A nanobody against a Medicago truncatula acyl-CoA N-acyltransferase

The target was a protein of the acyl-CoA N-acyltransferase superfamily from Medicago truncatula, or possibly one domain of it. The site combined a strand near its N-terminus with an adjacent helix and a second helical patch. All structures and outcomes here were model predictions, and experiments might show different effects on binding.

Target sequence: MANIVGSGSPMIVWNEGTKRFETEDKKAYLEYVLRDNGKVLDLVHTFVPPSKRGLGLASHLTLAAFNHATSHSLSVIPTCSYISETFLPKNPSWNSVVYKESGQSHI

Starting nanobody, the binder: QVQLQESGGGLVQAGGSLRLSCAASGSISSLDSGGWYRQAPGKQREFVAISVTSPTLYAGSVKGRFTISRDNAKNTVYLQMNSLEPEDTAVYYCNVLAGRVYYWGQGTQVTVSA

Co-folded model of the target and the binder:
């Protein structure tokens, strides 16, 4: 079935005070830590409560974080296992935003 | 609240061009960023291009063929797509940052025939 996504795509709020990307009701979120003098966005923890599972929220939270990193010229560390083990393998084009140390490539 | 309306999609032959538009309306004063993403059948939504105050960034697969631009007076984001290939077939979604909120459009279908 084709998934025609319009008003059904969730709004994601960037909450700088709590260091989270979160749903409007704040019950699902992706927590981050800024590193390297604010140049690196370390995505550390994804939480989606059981009542909100099956709606693709983890994916949408992650898209917002990568959009944010791209918009702000940040690199991403995919510390959260959902992102490193599920999101990035399914969305390999985002590997270009992933942080890498000088002289190395990390996948 | 902000609403996004994509337009400009359609059917085009390989090698052709399309120009997508994404107009933001509602309670907004300005867009902090505007970008385009796409989702082909059976695949996850992937990054295409993003425009901020600086810089403009592109996915490697579209660099040189696609150009993102903005008209801030109209709160509108554009994607000029040239040299289209069948692999560019997807639903294209606009995403904007306004007032610390990331909004998505409903998507517009682009189909590139051989």
């Amino acid at each position: 079935m084709a998934n025609i996504v319009g008003s059904g795509s969730p709004m994601i709020v960037w909450n700088e005070g709590t260091k989270r990307f979160e749903t409007e009701d704040k019950k699902a979120y992706l927590e981050y830590v800024l590193r390297d003098n604010g140049k690196v966005l370390d995505l550390v923890h994804t939480f989606v409560p059981p009542s909100k599972r099956g709606l693709g929220l983890a994916s949408h939270l992650t898209l917002a974080a990568f959009n944010h990193a791209t918009s702000h010229s940040l690199s991403v560390i995919p510390t959260c296992s959902y992102i490193s083990e599920t999101f990035l393998p399914k969305n390999p084009s985002w590997n270009s935003v992933v942080y890498k140390e000088s002289g190395q490539s990390h996948i | 609240q902000v609403q996004l309306q994509e337009s400009g999609g359609g059917l085009v032959q390989a090698g052709g061009s399309l120009r997508l538009s994404c107009a933001a309306s509602g309670s907004i004063s300005s867009l902090d960023s505007g970008g385009w993403y796409r989702q082909a059948p059976g695949k996850q939504r992937e990054f295409v291009a993003i425009s901020v105050t600086s810089p403009t960034l592109y996915a490697g697969s579209v660099k040189g063929r696609f150009t993102i631009s903005r008209d801030n007076a109209k709160n509108t984001v554009y994607l000029q797509m040239n040299s289209l290939e069948p692999e560019d077939t997807a639903v294209y979604y606009c995403n904007v940052l306004a007032g610390r909120v990331y909004y998505w459009g409903q998507g517009t279908q682009v189909t590139v025939s051989a």

Residues were numbered sequentially along each chain, without an antibody numbering scheme. At the start, the binder's CDR3 ran along the target strand, with R100 and Y102 making backbone hydrogen bonds to target W14 and I12. CDR2 residues I50 and V52 lay against T70 and S71 of the target helix, while framework residues Y37 and F47 rested on target W94. Each mutant was made from the running best, initially this design, and compared with it.

The first mutant, S33→R in the binder's CDR1, ranked far worse. The serine had only grazed target N67 and S71, and with arginine there was no reliable predicted pose. A long, charged side chain may have found too little room beside the helix.

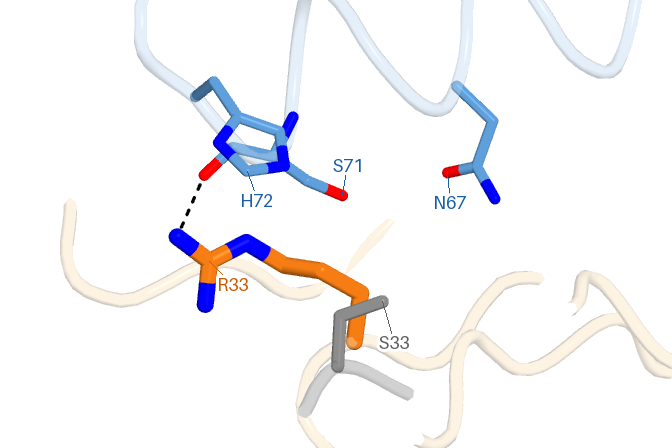
S33→R is shown near target N67, S71 and H72, with the old side chain gray, the new one orange and target residues blue. These views use one predicted model apiece and draw its polar contacts as dashes; some don't hold up in repeat predictions, and the text doesn't count them.

Combining S54→G and P55→L in CDR2 with G99→N in CDR3 gave a mutant that ranked worse. None of the original residues had touched the target consistently, and the mutant could not be placed with confidence. The contacts did not explain the result, though glycine and proline both influence loop shape.

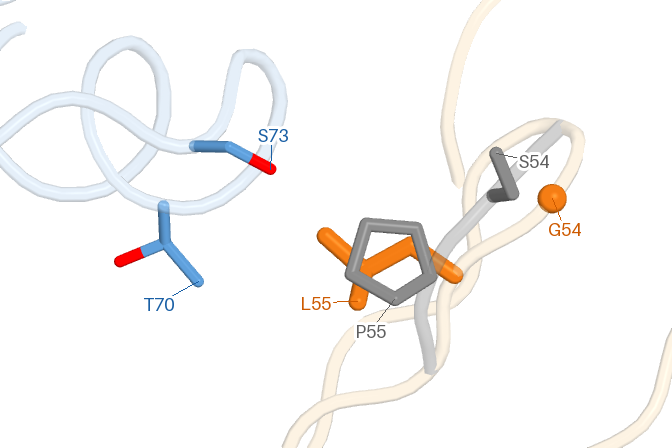
P55→L and S54→G are overlaid on the earlier design's pose, with target T70 and S73.

Y102→R, in CDR3, ranked far worse. Besides its backbone bond to target I12, the tyrosine had nestled against target F21, A64, N67 and H68 and hydrogen-bonded to H68. The arginine mutant had no dependable pose, suggesting that this partly nonpolar pocket suited a flat ring more than a flexible, charged chain.

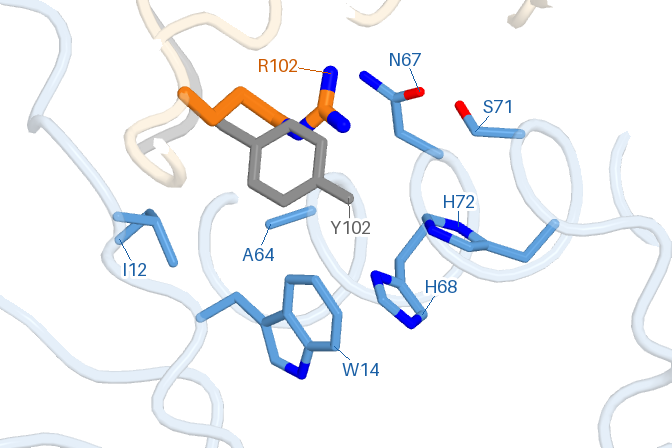
Y102→R is overlaid on the earlier design's pose, with target residues including I12, A64, N67 and H68.

A mutant with L97→R and Y102→N, both in CDR3, also ranked far worse. The leucine had merely brushed target H72, whereas the tyrosine had occupied the pocket between strand and helix. No clear pose emerged. Asparagine was probably too small and polar to replace the ring, although the added arginine could have contributed.

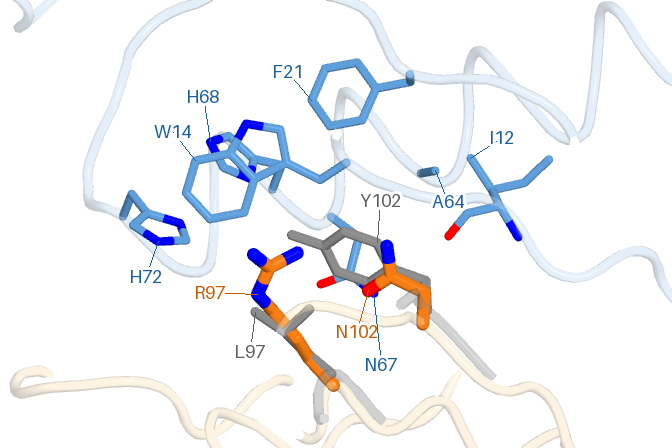
Y102→N and L97→R are overlaid on the earlier design's pose, with target residues including F21, H68 and H72.

With L57→Q in CDR2 and Y102→I, the design ranked far worse. Binder L57 had made only glancing contact with target T70, and the new complex was too uncertain to interpret. Isoleucine kept position 102 hydrophobic, so the pocket may have needed a ring's shape as well, but the two changes were not separated.

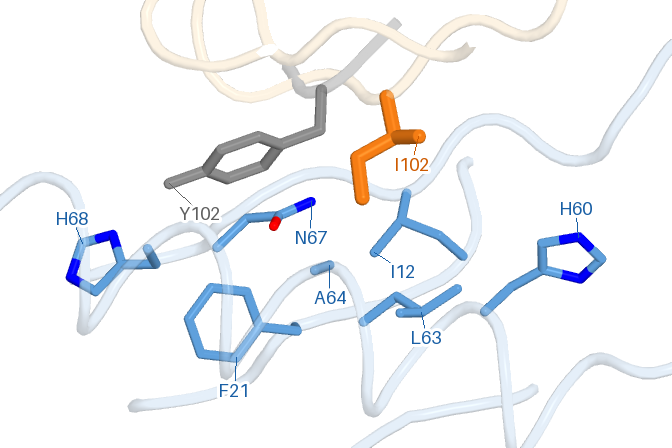
Y102→I is shown with target residues including I12, F21, A64 and H68.

The CDR3 changes N95→Y, Y102→F and Y103→T together ranked better and were carried forward as the running best. Binder Y95 lay against target N67, where the asparagine had made a hydrogen bond. F102 gave up the bond to target H68 but kept the backbone pairing and pocket contacts, and added packing on I12. T103 scarcely reached target M11, on which the tyrosine had rested. Elsewhere, binder F47 gained contact with target S93 and binder V52 with target T70, while binder R45 left target L63. Ring packing may have outweighed the lost hydrogen bonds, though no one change could be credited.

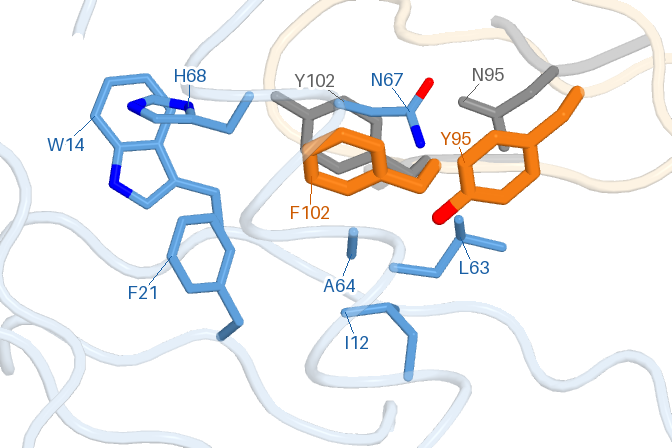
Y102→F and N95→Y are shown with target residues including I12, F21, L63, N67 and H68.

R100→Y, in CDR3, ranked far worse. The arginine had packed against target W14, bonded to its backbone and formed a salt bridge with target E16. The tyrosine mutant yielded no trustworthy pose. The change removed a charge and added a rigid ring, and that ring may have fitted poorly beside W14.

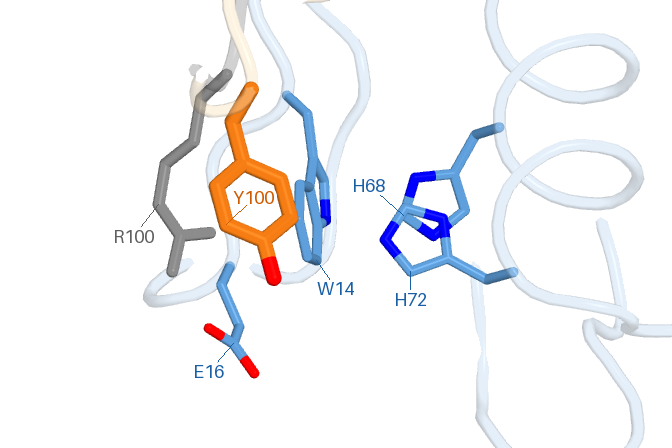
R100→Y is overlaid on the earlier design's pose, with target W14, E16, H68 and H72.

Two CDR2 changes, I50→L and P55→G, ranked better and became part of the running best. In the preceding design, binder I50 had touched target N67 and T70, and the leucine kept only T70. Position 55 had no stable target contact before or after. The contacts offered no clear reason for the gain, which might have come from leucine's different branching or a more flexible loop.

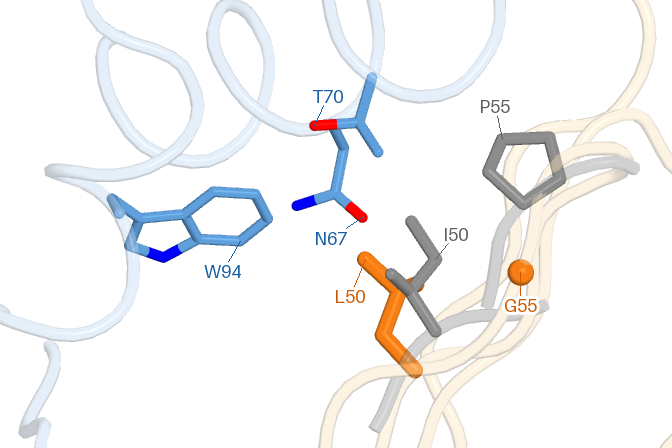
I50→L and P55→G are shown with target N67, T70 and W94.

Y95→L paired with V101→W, both in CDR3, ranked far worse. In the running best, Y95 had covered target L63 and N67, and V101 had sat against target M11. The mutant's placement was uncertain. Leucine may have covered the helix less well, or tryptophan may have crowded the strand.

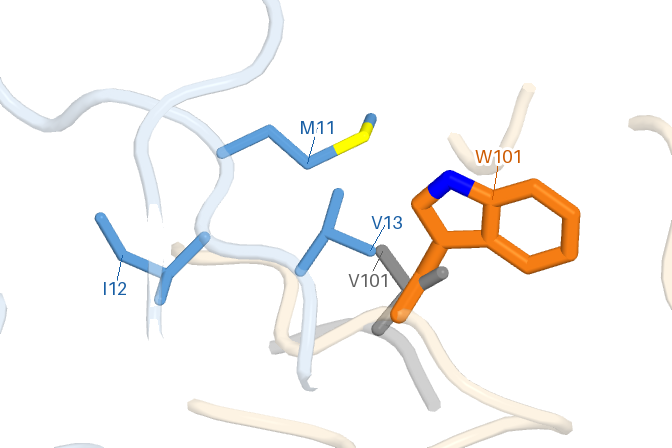
V101→W is shown with target M11, I12 and V13.

The mutant carrying L50→I, L97→Y and F102→Y ranked far worse. Binder I50 touched target N67 instead of T70, and Y97 grazed target W14 and H72 where the leucine had grazed S71 and H72. Y102 hydrogen-bonded to the side chain and backbone of target H68 but no longer packed on I12. The added bonds did not make up for the combined changes, and the loss could not be assigned to any one.

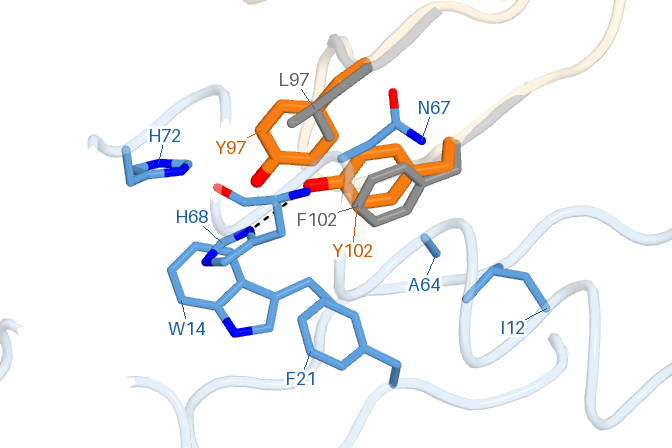
F102→Y and L97→Y are shown with target residues including I12, W14, H68 and H72.

Changing V52→P, Y95→N and F102→Y produced a design that ranked worse. The CDR2 proline kept contact with target T70 but lost S71. Binder N95 exchanged packing on target L63 and N67 for a hydrogen bond to N67, and Y102 again bonded to target H68 while losing its packing on I12. Trading packing for polar bonds seemed unfavorable here, although the proline might also have disturbed its loop.

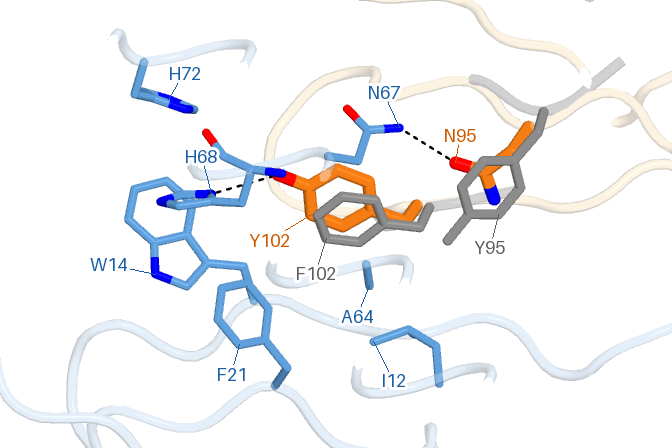
F102→Y and Y95→N are shown with target residues including I12, F21, N67 and H68.

L97→K, R100→K and F102→Y, taken together, ranked far worse. Binder K97 made only light contacts along the target helix, at N67, H68, S71 and H72. K100 preserved the arginine's interactions with target W14 and E16, and Y102 kept the pocket contacts while adding a bond to target H68. So little was lost that the contacts left the drop unexplained. One possibility was the cost of placing a charge at 97 with no acidic partner.

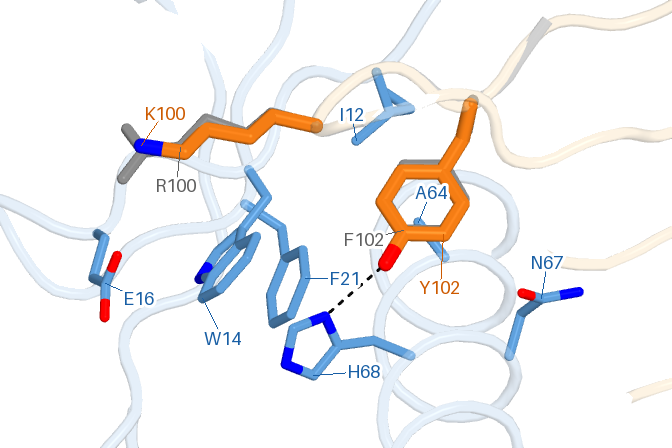
F102→Y and R100→K are shown with target residues including I12, W14, E16 and H68.

The pair Y95→E and R100→K ranked far worse too. Glutamate only skimmed target A64 and N67, where the tyrosine had packed on L63 and N67, while lysine again retained the contacts with target W14 and E16. Binder S33 switched its hydrogen bond from target S71 to N67, binder Q44 bonded to target Y82, and binder R45 met target H60. Replacing a ring with a charge beside the helix was a plausible cause, but lysine was never tested alone.

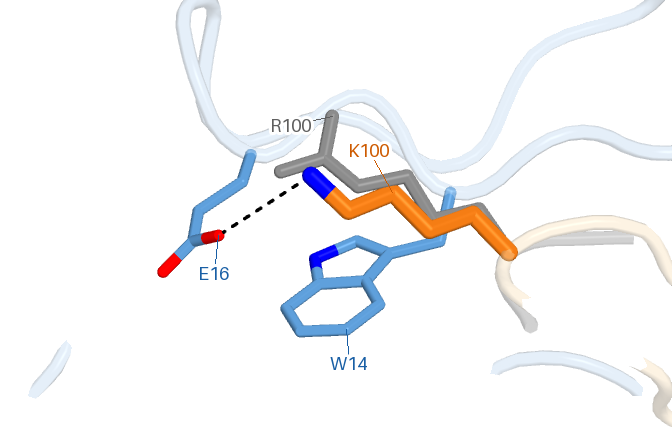
R100→K is shown with target W14 and E16.

A mutant combining S33→D in CDR1 with S54→A and L57→A in CDR2 ranked far worse. In the running best, binder S33 had hydrogen-bonded to target S71, while the other two residues had no persistent target contact. The mutant had no credible pose. Aspartate may have been a poor substitute for a small, neutral hydroxyl, though the alanines could also have altered CDR2.

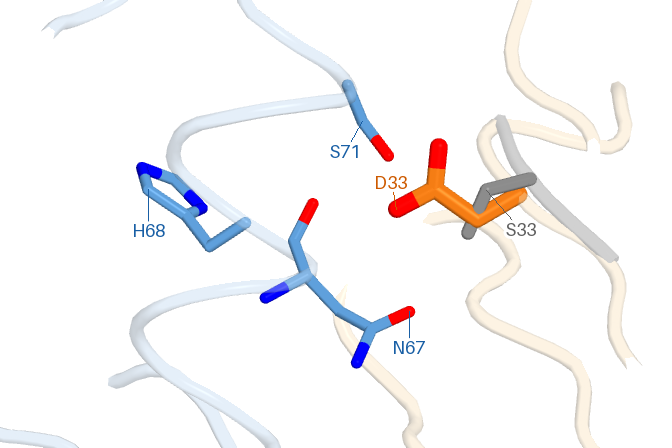
S33→D is overlaid on the earlier design's pose, with target N67, H68 and S71.

With L97→Y, R100→F and F102→I in CDR3, the design ranked far worse. The leucine had lain lightly against target S71 and H72, the arginine had engaged target W14 and E16, and the phenylalanine had filled the pocket. No reliable pose remained. The result was consistent with a ring being unwelcome at 100 and needed at 102, without isolating either effect.

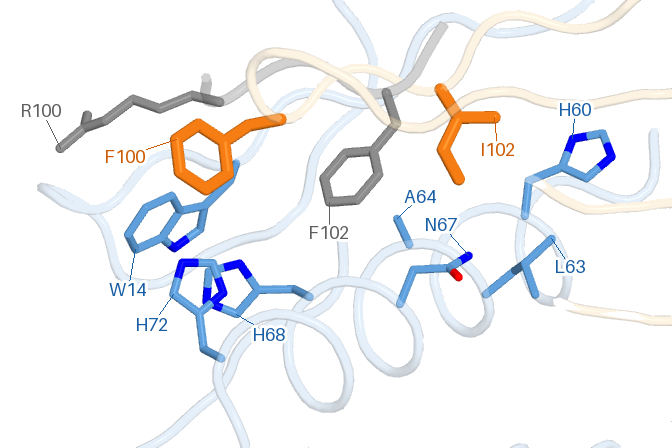
F102→I and R100→F are shown with target residues including W14, A64, N67 and H68.

R100→V alone ranked better and gave a new running best. Valine gave up the salt bridge to target E16, kept the backbone bond and packing with W14, and added packing on V13. The pose shifted as well. Binder L4 gained a backbone hydrogen bond to target S9, binder S33 bonded to target N67, and binder Y37 to target H60. Meanwhile, binder R45 lost a bond to target S9, and binder F102 moved off target F21 and H68. The salt bridge was thus dispensable in the model. Valine is compact and favors strand conformations, which may explain why it suited this position when tyrosine had not.

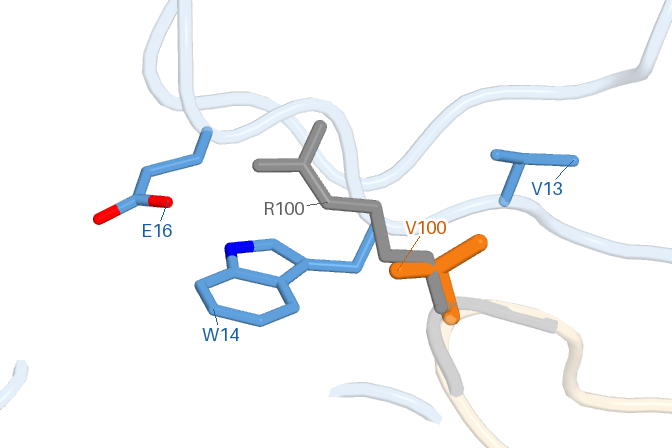
R100→V is shown with target V13, W14 and E16.

The single change S33→P ranked far worse. The serine had by then been hydrogen-bonding to both target N67 and S71, and the proline mutant could not be positioned confidently. Proline has no hydroxyl and restricts the backbone, either of which could have mattered.

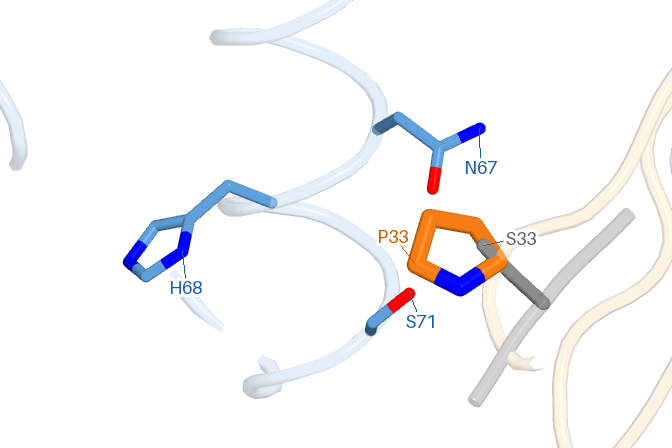
S33→P is overlaid on the earlier design's pose, with target N67, H68 and S71.

T53→G, in CDR2, ranked far worse. The threonine had made no lasting target contact, yet the glycine mutant had no convincing pose. The contacts could not account for this. The threonine may have helped hold the loop in shape.

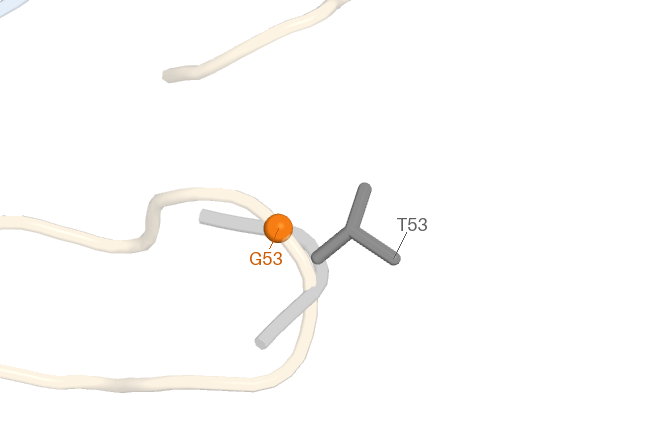
T53→G is overlaid on the earlier design's pose, with no target residue close enough to be drawn.

The best design overall carried I50→L, P55→G, N95→Y, R100→V, Y102→F and Y103→T. It ranked far better than the start, and its predicted interface was moderately confident.

Final sequence: QVQLQESGGGLVQAGGSLRLSCAASGSISSLDSGGWYRQAPGKQREFVALSVTSGTLYAGSVKGRFTISRDNAKNTVYLQMNSLEPEDTAVYYCYVLAGVVFTWGQGTQVTVSA

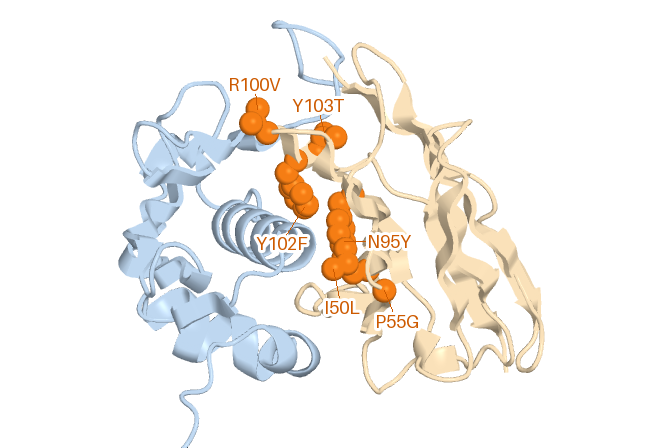
The whole final complex is shown with the target pale blue, the binder pale orange and side chains that differ from the start as orange spheres.

The predictions favored a CDR3 paired along the target strand, with binder positions 100 and 102 making backbone bonds to target W14 and I12. Position 100 did best with a compact, branched valine against target V13 and W14. Position 102 called for an aromatic ring, finally a phenylalanine against target L63, A64 and N67. Its advantage over tyrosine was likely but never isolated.

Along the target helix, the favored design had a tyrosine at binder position 95 over L63 and N67, a small serine at 33 bonding to N67 and S71, and aliphatic residues at 50, 52 and 97. Binder V101 and T103 lay on target M11. Framework aromatics, none of them varied, completed the interface, with Y37 and W104 at target H60 and F47 at target W94.

The predictions argued against aromatic rings at binder position 100, non-aromatic residues at 102, and charge or proline at 33. Charges at 95 and 97 were also suspect, though seen only in combinations. Binder T53 was best left in place, despite making no steady contact with the target.